Side-chain replacements in a nanobody directed at a phage tail protein

The surface covered by the nanobody lay on a phage tail protein from Enterobacteriaceae and fell into two parts. One was a largely hydrophobic patch formed by a helical stretch and the tryptophan-bearing loop after it. The other comprised short strands and a neighbouring helical segment, where backbone groups were open to hydrogen bonding. All structures and changes in binding described here came from computation, not experiment.

The target sequence, possibly a single domain of the protein, was: MNYVYSAKNNVFFPVILLDSYKAAGWDTSDVVPVEESVQVEFTTYKKGKICTPGADGMPAWGDVPIVTPPHGDGDAVSPESLAL

The starting nanobody, of 118 residues, was: QVKLEESGGGLVQAGGSLRLSCAASGSLSSLLSVGWFRQAPGKEREFVADIRIDDGKTYYADSVKGRFTIYRDNYKNTVYLQMNSLKPEDTAVYYCNAIHRYTRGMYWGQGTQVTVSS

The two are predicted to dock like this:
Amino acid sequence: MNYVYSAKNNVFFPVILLDSYKAAGWDTSDVVPVEESVQVEFTTYKKGKICTPGADGMPAWGDVPIVTPPHGDGDAVSPESLAL
Amino acid sequence: QVKLEESGGGLVQAGGSLRLSCAASGSLSSLLSVGWFRQAPGKEREFVADIRIDDGKTYYADSVKGRFTIYRDNYKNTVYLQMNSLKPEDTAVYYCNAIHRYTRGMYWGQGTQVTVSS
Repeated sequence: MNYVYSAKNNVFFPVILLDSYKAAGWDTSDVVPVEESVQVEFTTYKKGKICTPGADGMPAWGDVPIVTPPHGDGDAVSPESLAL
Repeated sequence: QVKLEESGGGLVQAGGSLRLSCAASGSLSSLLSVGWFRQAPGKEREFVADIRIDDGKTYYADSVKGRFTIYRDNYKNTVYLQMNSLKPEDTAVYYCNAIHRYTRGMYWGQGTQVTVSS
């Protein structure tokens, strides 16, 4: 396991850096180990989706929030800029 | 993919100051956070500072609190680390680190050397 997931922060911490994050005052009390395949899935671009904490404290897919009216720019928030 | 380019490292006397810059290839608004880690020879990389892009909340390692200040310039898509009262133990390669707002992917710069002489 190379990563842990924090639902409170909605962040994947590399295990090797976890102690340094904790020492700096990040709340790491809720971290759970995740398989590399899970970390890869939820950090890889998925159109219209955002990584969000699931009810079980594991990552899950949610929908990108609409932050602008549909008139004027198409998708409200464009994850396409994430994929390069 | 986010590209990060650090600059501003160098050699400085103890008690001096440096400002590091981390320029992002895209808009800072696509990032959850930008921060800095450092790695001294023979040591593990350690957290230094971080700023959340949405609300400007900052985190600092205890060893740098009161001496280092992280801040952002959304116009220039750049995050800065102002380092004051530098000590020899601050000598390290400093790496910019970003977390993408949506994918939560973590990105790293190539590093910039900071050397503090006594």

Residues were numbered sequentially along each chain, not by an antibody scheme. At the outset, the binder's framework residues Phe37, Arg45, Phe47 and Trp108 covered the helical patch around target Leu17 and Tyr21, while Asp50 and Tyr59 of CDR2 lay against target Trp26. CDR3 occupied the strands, where binder Tyr102 and Arg104 were hydrogen bonded to the backbone of target Cys51 and Asn10, respectively. Each step was made on, and compared with, the best design up to that point, termed the parent sequence. All replacements were in the binder.

The first step, Gly105Val in CDR3, decreased predicted affinity and was not kept. The glycine had only grazed target Thr43, and with valine the binder could not be placed reliably. A β-branched side chain may have been too bulky for this position.

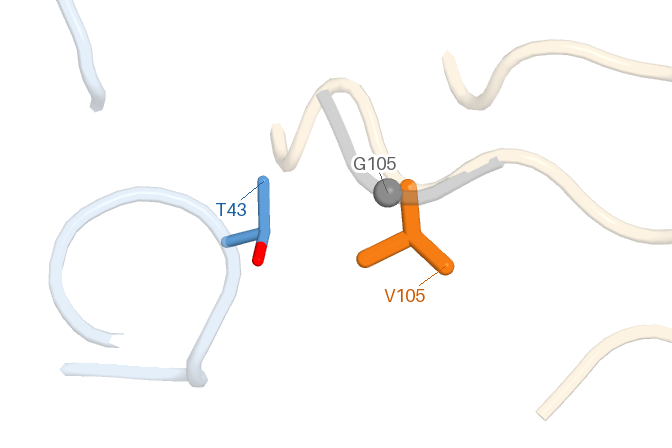
Gly105Val beside target Thr43, with the old side chain in gray, the new one in orange and target residues in blue. Only one of the repeated predictions is pictured each time, with dashes for its possible hydrogen bonds; the text goes by what most predictions agree on, which may be fewer bonds.

Asn97Asp/Arg101Asn, also in CDR3, was predicted to be severely damaging, and the parent sequence stood. Asn97 had made only marginal contact with target Tyr21, as had Arg101 with target Ile50, yet the variant gave no dependable complex. Those contacts did not explain the loss, although the shift towards negative charge may have contributed.

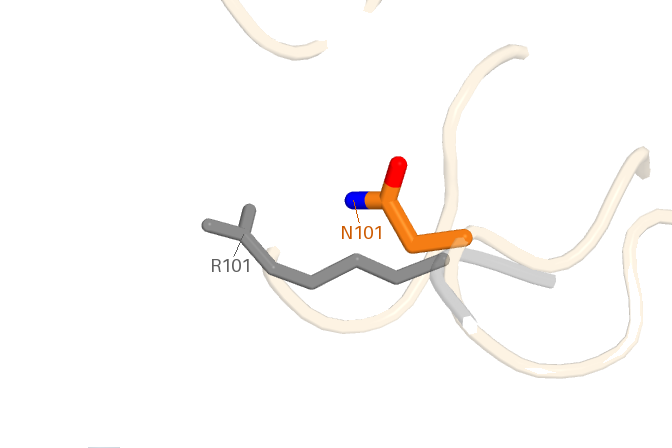
Arg101Asn, with no target residue near enough to be drawn.

With Arg52Phe in CDR2, predicted affinity increased, and the replacement entered the parent sequence. Arginine had brushed target Asn9 and Trp26, whereas phenylalanine rested against Trp26. An aromatic ring probably suited the indole better than a flexible, charged side chain did.

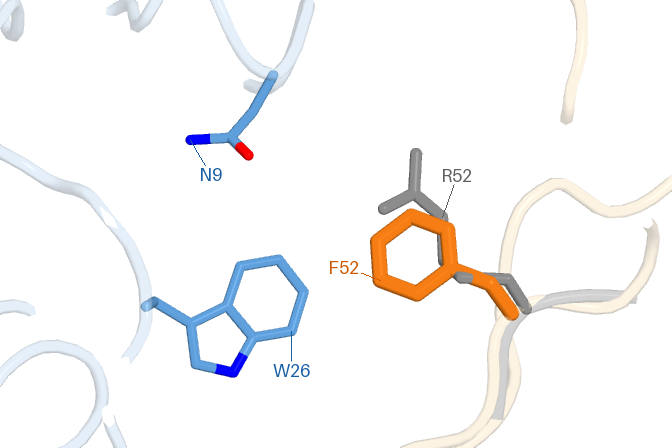
Arg52Phe with target Asn9 and Trp26.

Tyr59Asp/Ile99Leu made the nanobody much less likely to bind, by the model, and was discarded. Tyr59 had covered target Gly25 and Trp26, and Ile99 had lain against target Val11; afterwards no binding mode could be assigned with confidence. Exchanging a ring for a carboxylate beside the tryptophan was a plausible cause, but could not be separated from the altered branching at position 99.

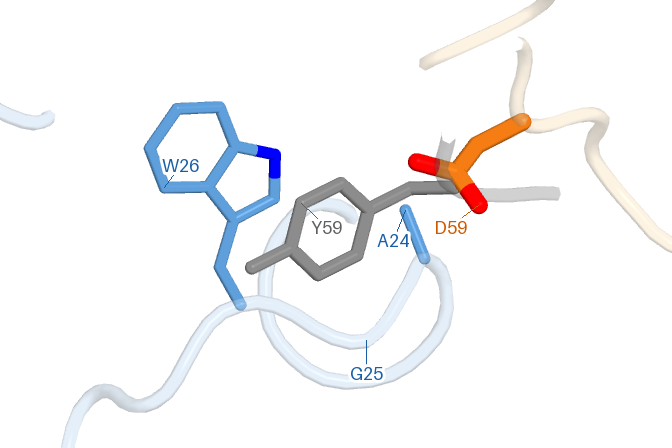
Tyr59Asp with target Ala24, Gly25 and Trp26.

The next step, Leu32Phe/Gly105Ala, was predicted to be advantageous and was carried forward. In CDR1, Phe32 settled against target Val11, which leucine had scarcely reached. Ala105 likewise made fuller contact with target Thr43, and binder Thr103 gained contact with target Thr44. Both replacements appeared to fill small gaps, so neither could take sole credit. Given the earlier valine result, position 105 seemed to have room for a methyl group but little more.

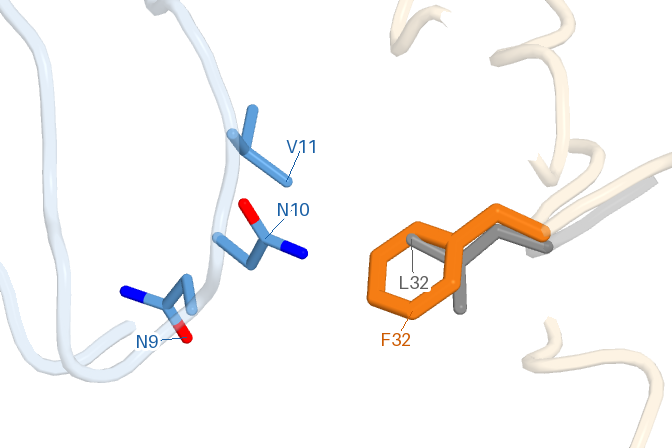
Leu32Phe with target Asn9, Asn10 and Val11.

For Tyr59Phe/Arg104Met, predicted affinity decreased sharply, and the pair was dropped. Arg104 had hydrogen bonded to the backbone of target Asn10 while lying against Asn10, Phe12 and Cys51, and binder Tyr59 had covered target Gly25 and Trp26. The variant could not be positioned with any certainty. Methionine lacks the hydrogen-bond donors of arginine, which offered one explanation, though loss of the tyrosine hydroxyl may also have mattered.

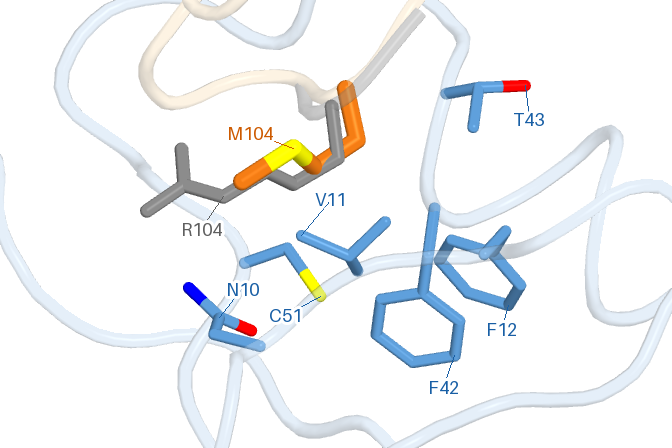
Arg104Met among target Asn10, Val11, Phe12, Phe42, Thr43 and Cys51.

Ser27Phe/Phe32Lys in CDR1 was predicted to be harmful and was not retained. Position 27 had no persistent target contact in either form. Lys32 still lay against target Val11 and added a hydrogen bond to the backbone of target Asn9, while binder Arg104 gained one to that of target Cys51. These bonds may not have repaid the cost of putting a charge where a ring had covered a nonpolar side chain.

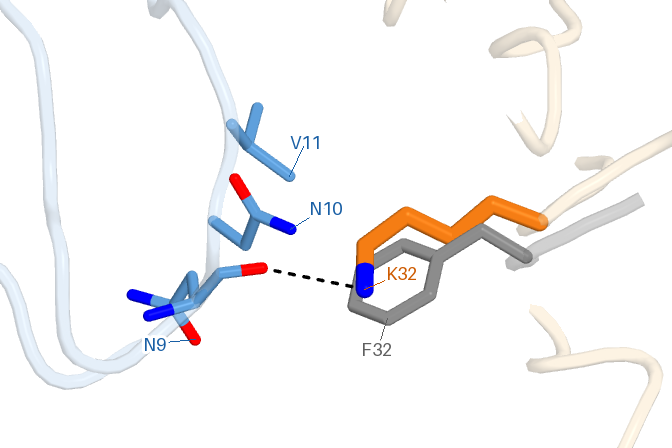
Phe32Lys with target Asn9, Asn10 and Val11.

Ser27Leu/Ser29Gly left predicted affinity about the same, and the parent sequence was unchanged. Neither position engaged the target consistently before or after, in keeping with a peripheral role for this part of CDR1.

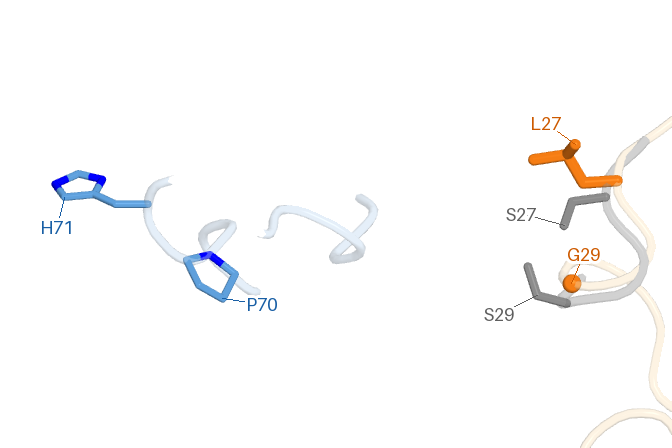
Ser27Leu/Ser29Gly with target Pro70 and His71.

His100Leu/Tyr102Leu in CDR3 made the nanobody more likely to bind, by the model, and both replacements were adopted. Neither residue at position 100 held a lasting contact in this background. Leu102 preserved the contact with target Ile50 and the main-chain hydrogen bond with target Cys51, but gave up the tyrosine's contact with target Val64. Binder Arg104 gained a main-chain hydrogen bond with target Phe42, suggesting a better-seated loop, although the responsible replacement was not isolated.

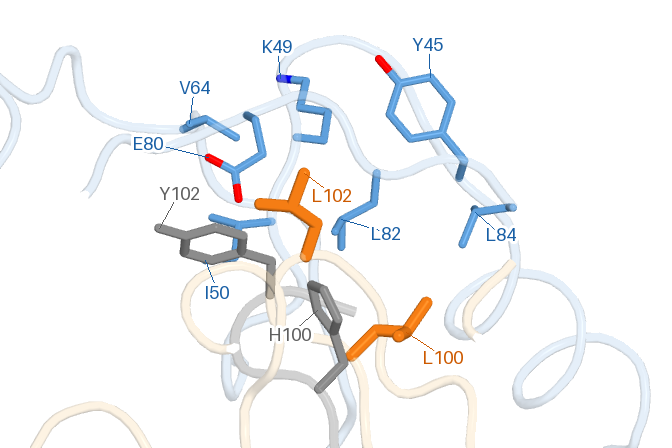
His100Leu/Tyr102Leu with target residues including Ile50, Val64 and Leu82.

Asp50Asn/Arg104Leu was predicted to be highly damaging and was set aside. Asp50 had adjoined target Trp26, and Arg104 had linked the backbones of target Asn10 and Phe42 while contacting Phe12 and Cys51. No trustworthy complex emerged, as had happened with methionine at position 104. The repetition pointed to a need for arginine, but in each case another replacement had accompanied its removal.

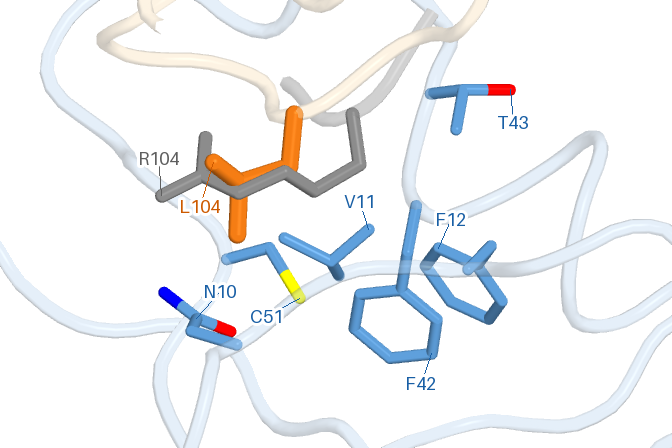
Arg104Leu among target Asn10, Val11, Phe12, Phe42, Thr43 and Cys51.

Leu102Ser/Ala105Gly produced a large decrease in predicted affinity and was rejected. Ser102 kept the main-chain bond with target Cys51 but lost the contact with Ile50, Gly105 only skimmed target Thr43, and the binder shifted on the target. The backbone pairing apparently needed support from nonpolar side chains.

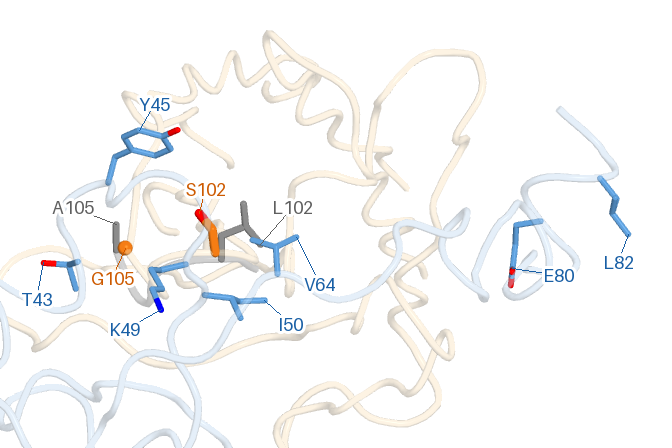
Leu102Ser/Ala105Gly with target residues including Thr43, Ile50 and Val64.

With Leu102Ala/Tyr107Arg, the model rated binding less likely, so the parent sequence remained. Alanine, like serine, kept the bond with target Cys51 without covering Ile50, and position 107 had no stable contact either way. The binder again moved, and its Arg45 lost contact with target Leu17. The results for both short side chains suggested that position 102 needed enough nonpolar length to reach target Ile50.

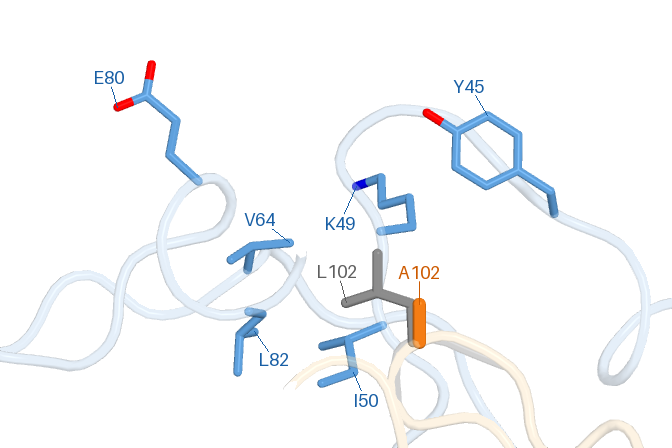
Leu102Ala with target residues including Lys49, Ile50 and Val64.

Ser30Gly in CDR1 was predicted to be harmless, but brought no clear gain and was not adopted. Serine had made no regular contact, and glycine came just within reach of target Leu82. The contact between binder Arg45 and target Leu17 was lost here too, so its loss alone probably did not explain the preceding result.

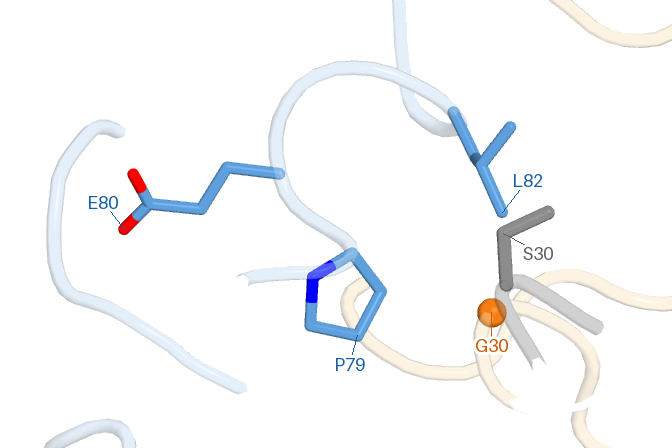
Ser30Gly with target Pro79, Glu80 and Leu82.

Phe32His decreased predicted affinity, and phenylalanine was retained. Where Phe32 had rested on target Val11, histidine made only glancing contact with Asn9, Asn10 and Val11, and the binder was displaced. This single replacement suggested that the site preferred a larger, nonpolar ring to a polar one.

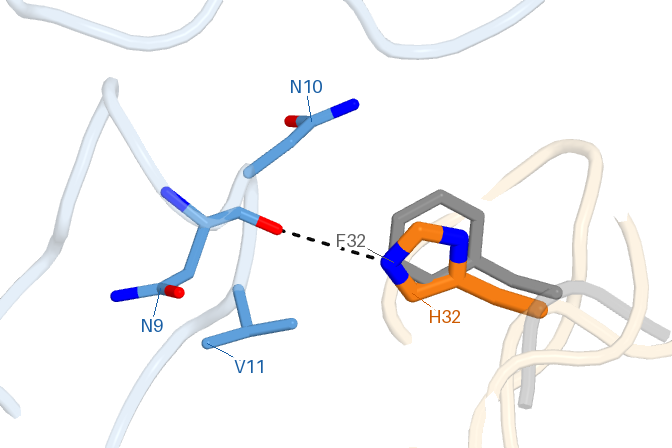
Phe32His with target Asn9, Asn10 and Val11.

Phe32Leu/Phe52Arg, which restored two starting residues, was predicted to be damaging and was not kept. Leu32 only grazed target Asn10 and Val11, and Arg52 left target Trp26 for a faint contact with Asn9. Binder Thr103 also parted from target Thr44. Binder Arg104 gained contact with target Val11 and a hydrogen bond to the Cys51 backbone, but these apparently did not make up for the missing rings.

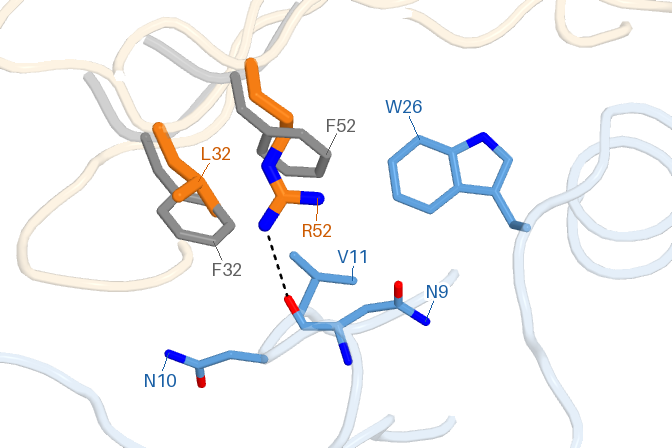
Phe32Leu/Phe52Arg with target Asn9, Asn10, Val11 and Trp26.

Leu28Phe/Ser33Ala in CDR1 was predicted to be harmful, leaving the parent sequence as it was. Neither position had a sustained target contact before or after, so the contacts offered no explanation.

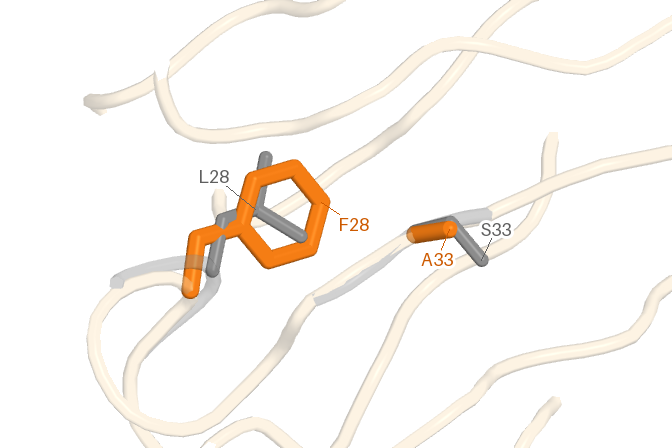
Leu28Phe/Ser33Ala, with the old binder laid onto the new pose and no target residue near enough to be drawn.

The best design overall carried Leu32Phe/Arg52Phe/His100Leu/Tyr102Leu/Gly105Ala. Its predicted affinity was far above that of the starting nanobody, and its interface was modelled with confidence.

Its sequence was: QVKLEESGGGLVQAGGSLRLSCAASGSLSSLFSVGWFRQAPGKEREFVADIFIDDGKTYYADSVKGRFTIYRDNYKNTVYLQMNSLKPEDTAVYYCNAILRLTRAMYWGQGTQVTVSS

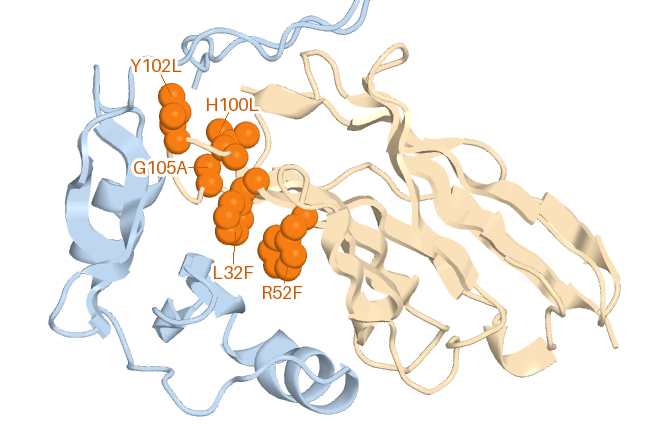
The whole final complex, with the target in pale blue, the binder in pale orange and side chains that differ from the start as orange spheres.

Taken together, the predictions favoured aromatic cover for the target's exposed hydrophobic residues. The clearest cases were binder Phe52 against target Trp26 and binder Phe32 against target Val11, with Asp50 and Tyr59 alongside the former and Ile99 alongside the latter. The framework residues Phe37, Arg45, Phe47 and Trp108 covered the helical patch, Met106 met target Pro14, and Tyr75 bonded to the backbone of target Gly74, but none of these was varied. In CDR3, largely on the evidence of paired replacements, the predictions favoured leucine at 102 against target Ile50, arginine at 104 bonded to the backbone of target Asn10, and alanine at 105 against target Thr43. They disfavoured lysine or histidine at 32, arginine at 52 and valine at 105, as well as variants that shortened residue 102 to serine or alanine, removed Tyr59 or Arg104, or combined Asp97 with Asn101.